# Reshaping a nanobody against a histidine kinase

A lone histidine sits among arginine, lysine and tyrosine side chains on a helical surface of our target, a multi-sensor hybrid histidine kinase from Pseudomonadota. Beside this cluster lies a largely hydrophobic patch, and our starting binder, a 122-residue nanobody, reaches across both.

Target sequence, possibly a single domain: MSDADLNLLPLIDDEVIVELRDVMEDGFAELINIFLQDLPVQIEQLQGAIAQGNADDLYRVAHKLKSGCGSIGAPRLTELVRRLEQAGRQKTLEGAVELLRQAETVAGETVAGLQAQLN

Starting nanobody: QVQLQESGGGLVQAGGSLRLSCAASGTLSSNYSMGWYRQAPGKERELVAGINKFGITKYADSVKGRFTISRDNAKNTVYLQMNSLKPEDTAVYYCAVDENVFLDDAPLWDYWGQGTQVTVSS

The two are predicted to dock like this:
């Protein structure tokens, strides 16, 4: 997928949010806050894995982050993290620094969108 | 480190029931998922059931309606109630923990128990 295809993905998938609220009820806010608390730690772990050339850690951290992004309805961030996961699985870390930079930018926008859901 | 201790396995006749327990101890955050896997002789290990912190569950198709997963968060313990047991349920059952509150389709389980044997005779 190209960078242009990435921009076609919404930051927040409203249908997933509606379903998540219905399923989680009173637990919705706690789940969103867990994601928001974990996100900066997971990004630091991705940075460290790339800096150390540790493809397995890149894969494992990206896999866990991808599941969270998908579960809370953040498809644009999901796609970027999926690409990082793939880089780790294929042991091809060339370009992973740029993927992470893009993911950090989209993560900031996604955080703002998720925080709006808590209000 | 996290340690997982399974119990409740044994021998049971077809149609019978067993309840497995798995207690987690050690350094474990409050934000984790637990699950049960099984491995029959000559077969690959397969997911039986998983449950997240909030009680959201997943089941393998082969056990739906017969098995129920539950957890006691205060005890860091997961249970598997196995009803209407069949000889094909015979396997070693493993407890697993994933330090990820988001229970996905293909979790990367961080910790595994040693397993408990379940044998279902005809």
């Amino acid at each position: 997928m190209s960078d242009a295809d990435l921009n076609l993905l919404p930051l927040i998938d409203d249908e997933v949010i509606v379903e998540l609220r219905d399923v989680m009820e009173d637990g919705f806010a706690e789940l969103i806050n867990i994601f928001l608390q974990d996100l900066p730690v997971q990004i630091e772990q991705l940075q460290g894995a790339i800096a150390q050339g540790n493809a397995d850690d890149l894969y494992r951290v990206a896999h866990k982050l991808k599941s969270g992004c998908g579960s809370i309805g953040a498809p644009r961030l999901t796609e970027l993290v999926r690409r990082l996961e793939q880089a780790g699985r294929q042991k091809t870390l060339e370009g992973a620094v740029e993927l992470l930079r893009q993911a950090e930018t989209v993560a900031g926008e996604t955080v703002a969108g998720l925080q709006a859901q808590l209000n | 480190q996290v340690q997982l201790q399974e119990s409740g396995g044994g021998l049971v006749q077809a149609g019978g029931s067993l309840r497995l327990s798995c207690a987690a101890s050690g350094t474990l955050s409050s934000n984790y998922s637990m699950g049960w896997y099984r491995q029959a002789p000559g077969k690959e290990r397969e997911l039986v059931a998983g449950i997240n912190k909030f009680g959201i569950t997943k089941y393998a198709d082969s056990v739906k309606g017969r098995f129920t997963i539950s957890r006691d968060n205060a005890k860091n313990t997961v249970y598997l109630q196995m009803n209407s047991l069949k000889p094909e349920d015979t396997a070693v059952y493993y407890c697993a923990v994933d330090e990820n509150v988001f229970l996905d389709d293909a979790p990367l389980w961080d910790y595994w128990g040693q397993g408990t044997q379940v044998t279902v005779s005809s």

All structures and binding outcomes here are computational estimates, and none has been measured. Numbering runs sequentially along each chain, without an antibody scheme.

At the start, the binder's Asn31 in CDR1, Phe54 and Ile56 in CDR2, and Val101 and Phe102 in CDR3 meet the hydrophobic patch. Other CDR3 residues reach the target's Arg60, His63 and Lys64. Each design is built on the current lead and compared with it.

## F102G

Problem: How should F102G rank against the current lead in predicted binding?

Solution: Far below it. The binder's Phe102 nestles among target Leu31, Phe35, Gly68, Ser71 and Ile72. With glycine there, the nanobody cannot be placed reliably, which suggests that the ring anchors it in a hydrophobic hollow.

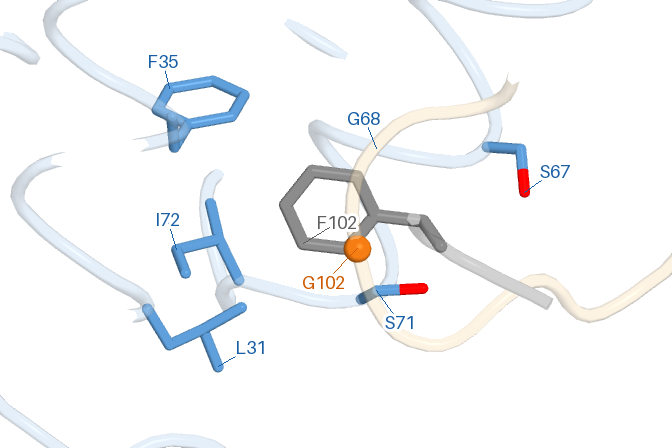
F102G beside target Leu31, Phe35 and Ile72, with the old side chain in gray, the new residue in orange and target residues in blue. The close-ups each come from a single predicted structure, whose polar contacts are dashed; the discussion ignores those that don't recur across predictions.

## A106G

Problem: How does A106G affect the modelled bound state?

Solution: It stabilises it, and this design becomes the current lead. The binder's Ala106 has a backbone hydrogen bond to target His63, whereas glycine makes no lasting contact, and binder Asp104 also leaves target Ser67. These losses do not explain the gain, though glycine may let the loop adopt a less strained shape.

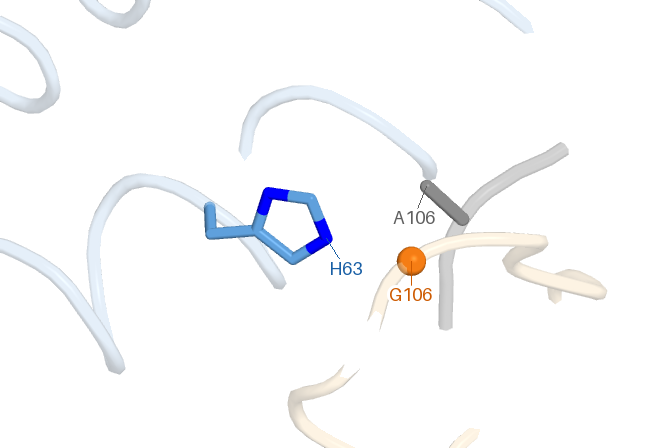
A106G beside target His63.

## L103P

Problem: With L103P, is the binder expected to hold the target more firmly?

Solution: No, less firmly. The binder's Leu103 has no consistent partner, while proline brings a backbone hydrogen bond to target Ser67. Binder Val101 gains target Ile34, but binder Asn100 loses target Lys64. In this setting, proline's rigidity may cost more than the new bond returns.

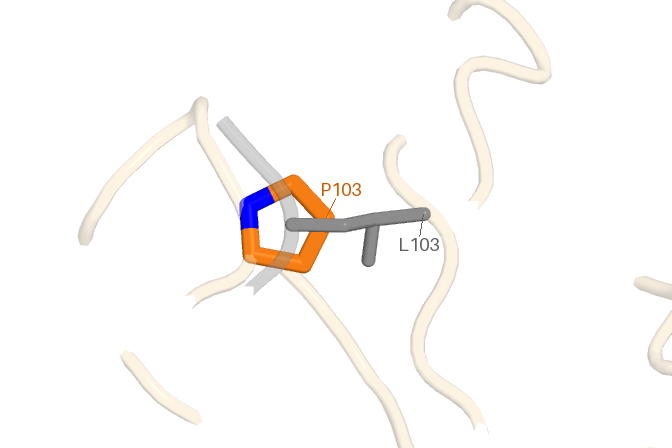
L103P, with no target residue near enough to draw.

## E99D+F102L+D104V

Problem: Consider E99D+F102L+D104V. Does it raise, lower or preserve predicted binding?

Solution: It lowers it sharply. In the current lead, binder Glu99 grazes target Lys64, binder Phe102 fills the hollow, and binder Asp104 hydrogen-bonds to target His63. The new design yields no trustworthy pose. Losing the ring is a plausible cause, given F102G, but the three effects cannot be separated.

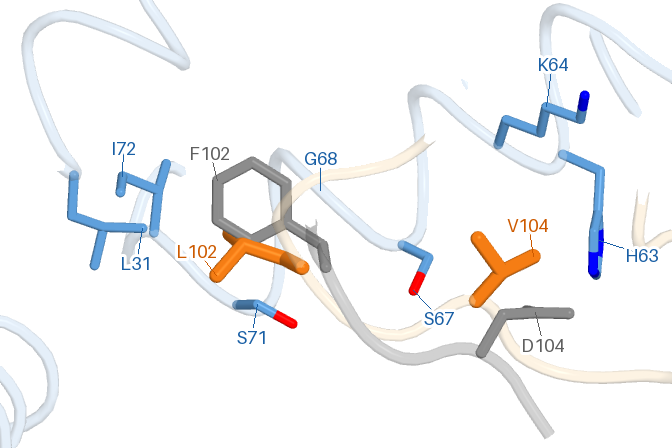
The F102L+D104V substitutions, with target Leu31, His63, Lys64 and Ile72.

## L108T

Problem: Relative to the current lead, is L108T predicted to bind more tightly or more loosely?

Solution: Neither, as computed affinity is about the same. Threonine rests against target Tyr59, Arg60 and His63, just as leucine does, while binder Val101 shifts from target Leu31 to Ile34. A smaller, more polar side chain seems adequate on this partly charged surface, but the substitution is not carried forward from this design.

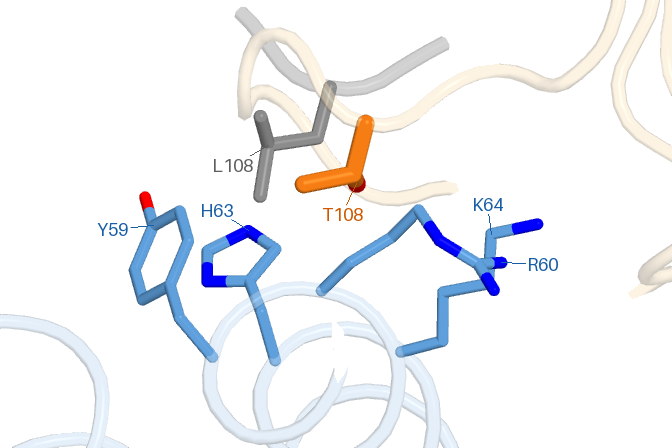
L108T with target Tyr59, Arg60, His63 and Lys64.

## D104E

Problem: Where does D104E rank against the current lead in modelled binding?

Solution: Roughly level, so the binder keeps Asp104. Glutamate preserves the hydrogen bond and contact with target His63 and also reaches target Ser67, while binder Ile56 picks up target Val23. Apparently either length of acidic side chain can serve here.

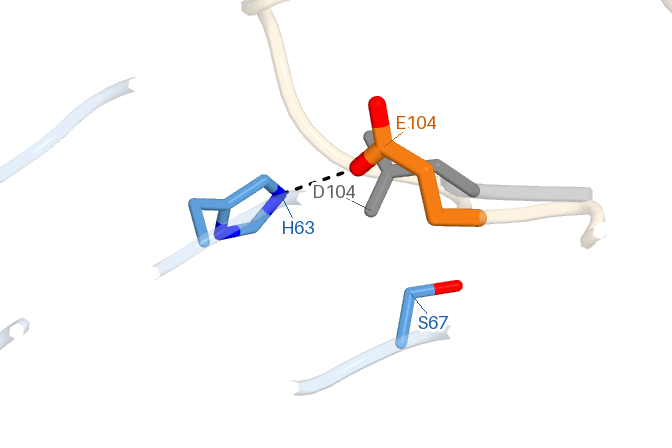
D104E with target His63 and Ser67.

## F54Q

Problem: What does F54Q do to the predicted bound state?

Solution: It greatly destabilises it. The binder's Phe54 lies across target Met24, Glu30, Leu31 and Ile34, and glutamine retains only Met24. The salt bridge from binder Lys53 to target Glu30 disappears, and binder Val101 trades target Leu31 for Ile34. A polar amide is probably a poor cover for this greasy surface.

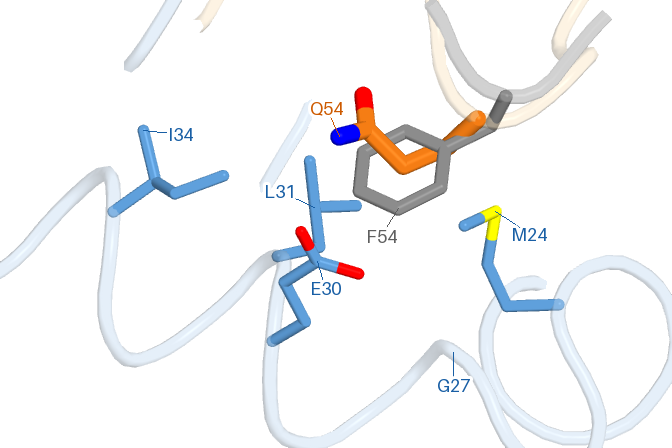
F54Q with target Met24, Glu30, Leu31 and Ile34.

## F54I

Problem: Would F54I give the binder a firmer predicted hold?

Solution: No, about as firm as before, and the binder keeps Phe54. Isoleucine holds on to target Glu30 and Leu31 but gives up Met24 and Ile34. Elsewhere, binder Asn31 hydrogen-bonds to target Asp38, binder Val101 meets target Ile34, and the backbone of binder Trp109 bonds to target Arg60, all of which may compensate.

Binder Lys53 loses its salt bridge here too, so that loss alone is unlikely to explain F54Q. Hydrophobic character looks more important.

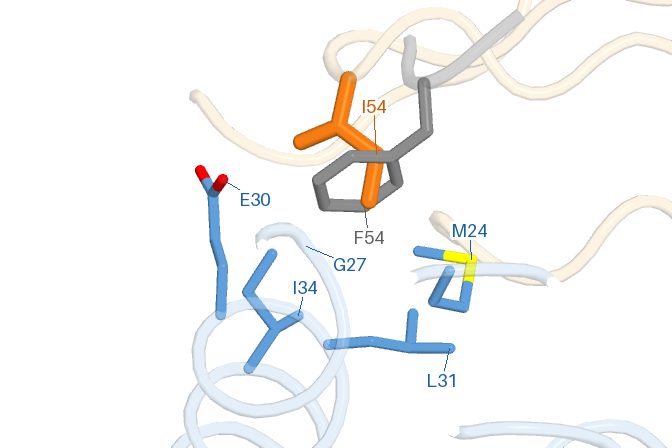
F54I with target Met24, Glu30, Leu31 and Ile34.

## N31M

Problem: Does N31M raise, lower or preserve computed binding?

Solution: It lowers it substantially. The binder's Asn31 sits against target Ile34, whereas methionine finds no stable contact, and binder Asn100 parts from target Lys64. Methionine might seem a natural partner for isoleucine, but its longer chain may not fit this spot.

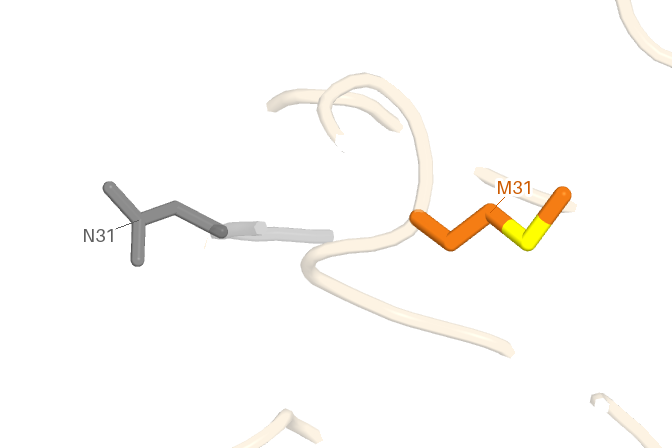
N31M, with the old binder overlaid on the new pose and no target residue near enough to draw.

## I56V

Problem: Is the I56V design a tighter or a looser binder in the predictions?

Solution: Neither, as it roughly matches the current lead, which stays. The binder's Ile56 leans on target Met24, while the shorter valine only brushes target Val23 and Met24. Close packing here appears dispensable, at least with a nonpolar replacement.

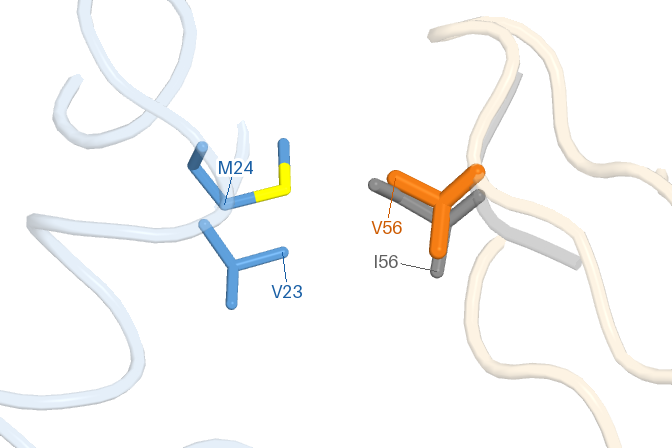
I56V with target Val23 and Met24.

## F54Y

Problem: How should F54Y rank against the current lead in expected binding?

Solution: Below it. Tyrosine keeps target Met24 and hydrogen-bonds to target Glu30, but lacks phenylalanine's contacts with target Leu31 and Ile34. Binder Asn31 also loses target Ile34. Satisfying the hydroxyl may pull the ring away from the hydrophobic surface.

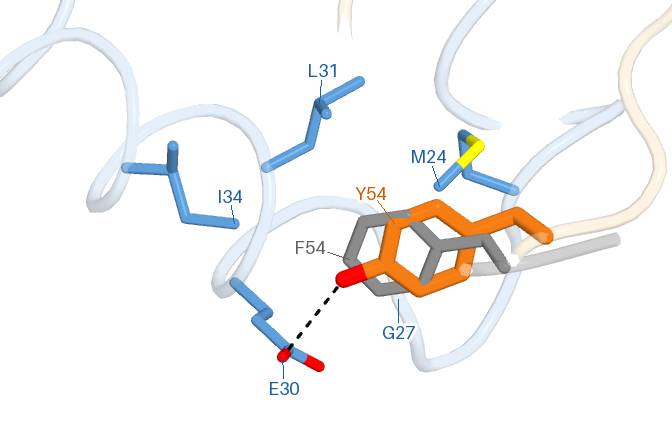
F54Y with target Met24, Glu30, Leu31 and Ile34.

## I56L+K58I+L103P

Problem: How would you describe the impact of I56L+K58I+L103P on the modelled complex?

Solution: The complex is stabilised, and all three substitutions enter the current lead. Binder Leu56 lightly touches target Leu20, Met24 and Ser71, replacing isoleucine's closer contact with Met24. Binder position 58 has no persistent contact before or after, and proline at 103 again adds a backbone hydrogen bond to target Ser67.

Other CDR3 contacts shift too. Target Lys64 forms a salt bridge with binder Asp104, losing one with binder Asp110 and its contact with binder Asn100. Target His63 gains a backbone hydrogen bond with binder Gly106 and loses touch with binder Leu108. Since L103P alone weakens predicted binding, context seems to matter, and no single substitution can take the credit.

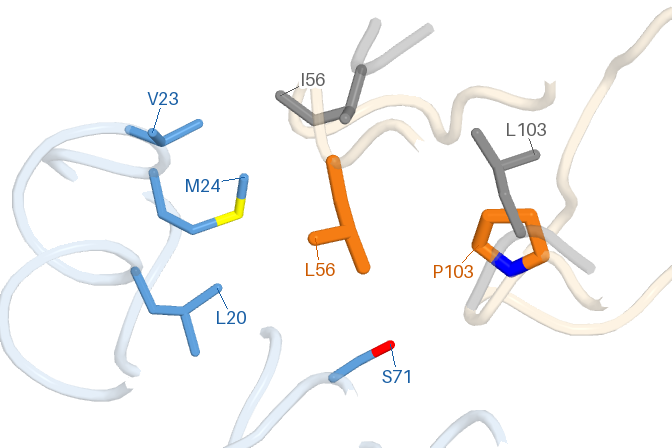
The I56L+L103P substitutions, with target Leu20, Val23, Met24 and Ser71.

## L108T on the new background

Problem: With L108T now, is the binder expected to hold on more firmly?

Solution: Yes, more firmly, and this design becomes the current lead. Leucine and threonine both contact target Arg60, and binder Asp104 loses its hydrogen bond to target His63, so the contacts offer no clear explanation. Still, a substitution that is neutral on one background can be favored on another.

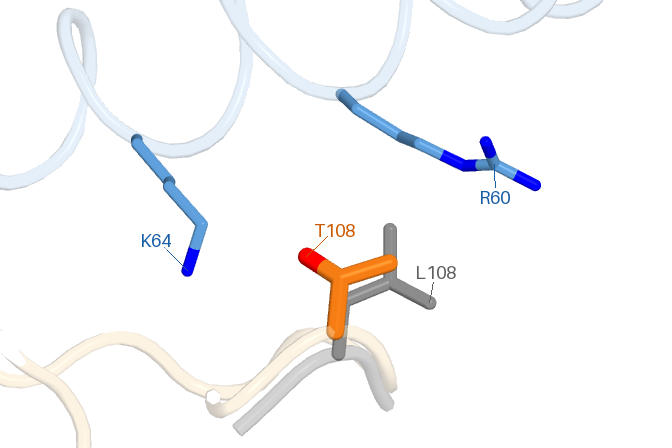
L108T with target Arg60 and Lys64.

## L56D

Problem: Consider L56D. Is predicted binding raised, lowered or preserved?

Solution: Lowered, by a wide margin. Aspartate skims target Val23 and Met24 in place of leucine's light contacts. Binder Phe54 loses target Gly27, and binder Asp105 loses its hydrogen bond to target His63. Binder Asp104 regains that histidine but cedes its salt bridge with target Lys64 to binder Asp110, while binder Thr108 gains target Tyr59. The likely cost is placing a charge beside nonpolar side chains that cannot replace its surrounding water.

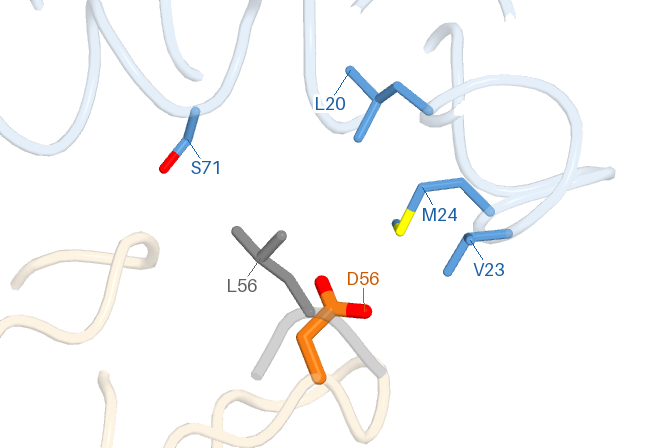
L56D with target Leu20, Val23, Met24 and Ser71.

## G106N

Problem: Compared with the current lead, is G106N modelled as tighter or looser?

Solution: Much looser. Asparagine presses against target His63 but lacks glycine's backbone hydrogen bond to it. Binder Asp104 loses its salt bridge with target Lys64, and binder Thr108 leaves target Arg60. With alanine also ranking below glycine, this part of the loop probably benefits from minimal bulk or extra backbone freedom.

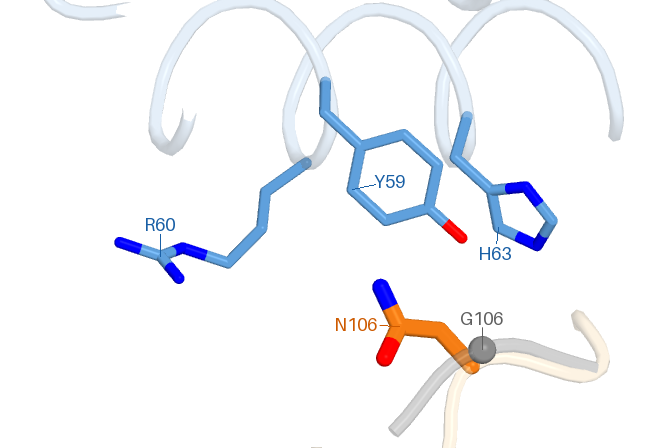
G106N with target Tyr59, Arg60 and His63.

## I56L+K58I+L103P+A106G+L108T

The best design overall carries these five substitutions. Its predicted binding is far better than the starting nanobody's, and its interface is modelled with confidence.

Final sequence: QVQLQESGGGLVQAGGSLRLSCAASGTLSSNYSMGWYRQAPGKERELVAGINKFGLTIYADSVKGRFTISRDNAKNTVYLQMNSLKPEDTAVYYCAVDENVFPDDGPTWDYWGQGTQVTVSS

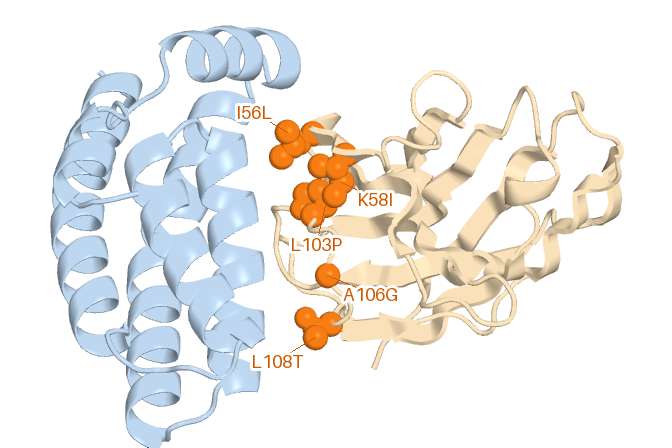
The whole final complex, with the target in pale blue, the binder in pale orange and side chains that differ from the start as orange spheres.

## What this target wants from a binder

The predictions favor two hydrophobic anchors on the binder. Phe102 fills the hollow around target Leu31, Phe35 and Ile72, while position 54 covers the neighbouring surface with phenylalanine or, about equally well, isoleucine. Nearby, they favor keeping binder Asn31 and a nonpolar side chain at 56.

On the polar side, the favored CDR3 pairs Asp98 and Asp104 with target Lys64. Binder Asp105 and the Gly106 backbone hydrogen-bond to target His63, and binder Thr108 rests against target Arg60. Binder Pro103 is favored only in the company of I56L+K58I, and threonine at 108 helps only after that combination.

The models argue against stripping the ring from binder position 102, and against glutamine or tyrosine at 54, methionine at 31, aspartate at 56, and alanine or asparagine at 106. A new hydrogen bond alone is no assurance of better predicted binding, so judge each substitution by what happens across the whole interface.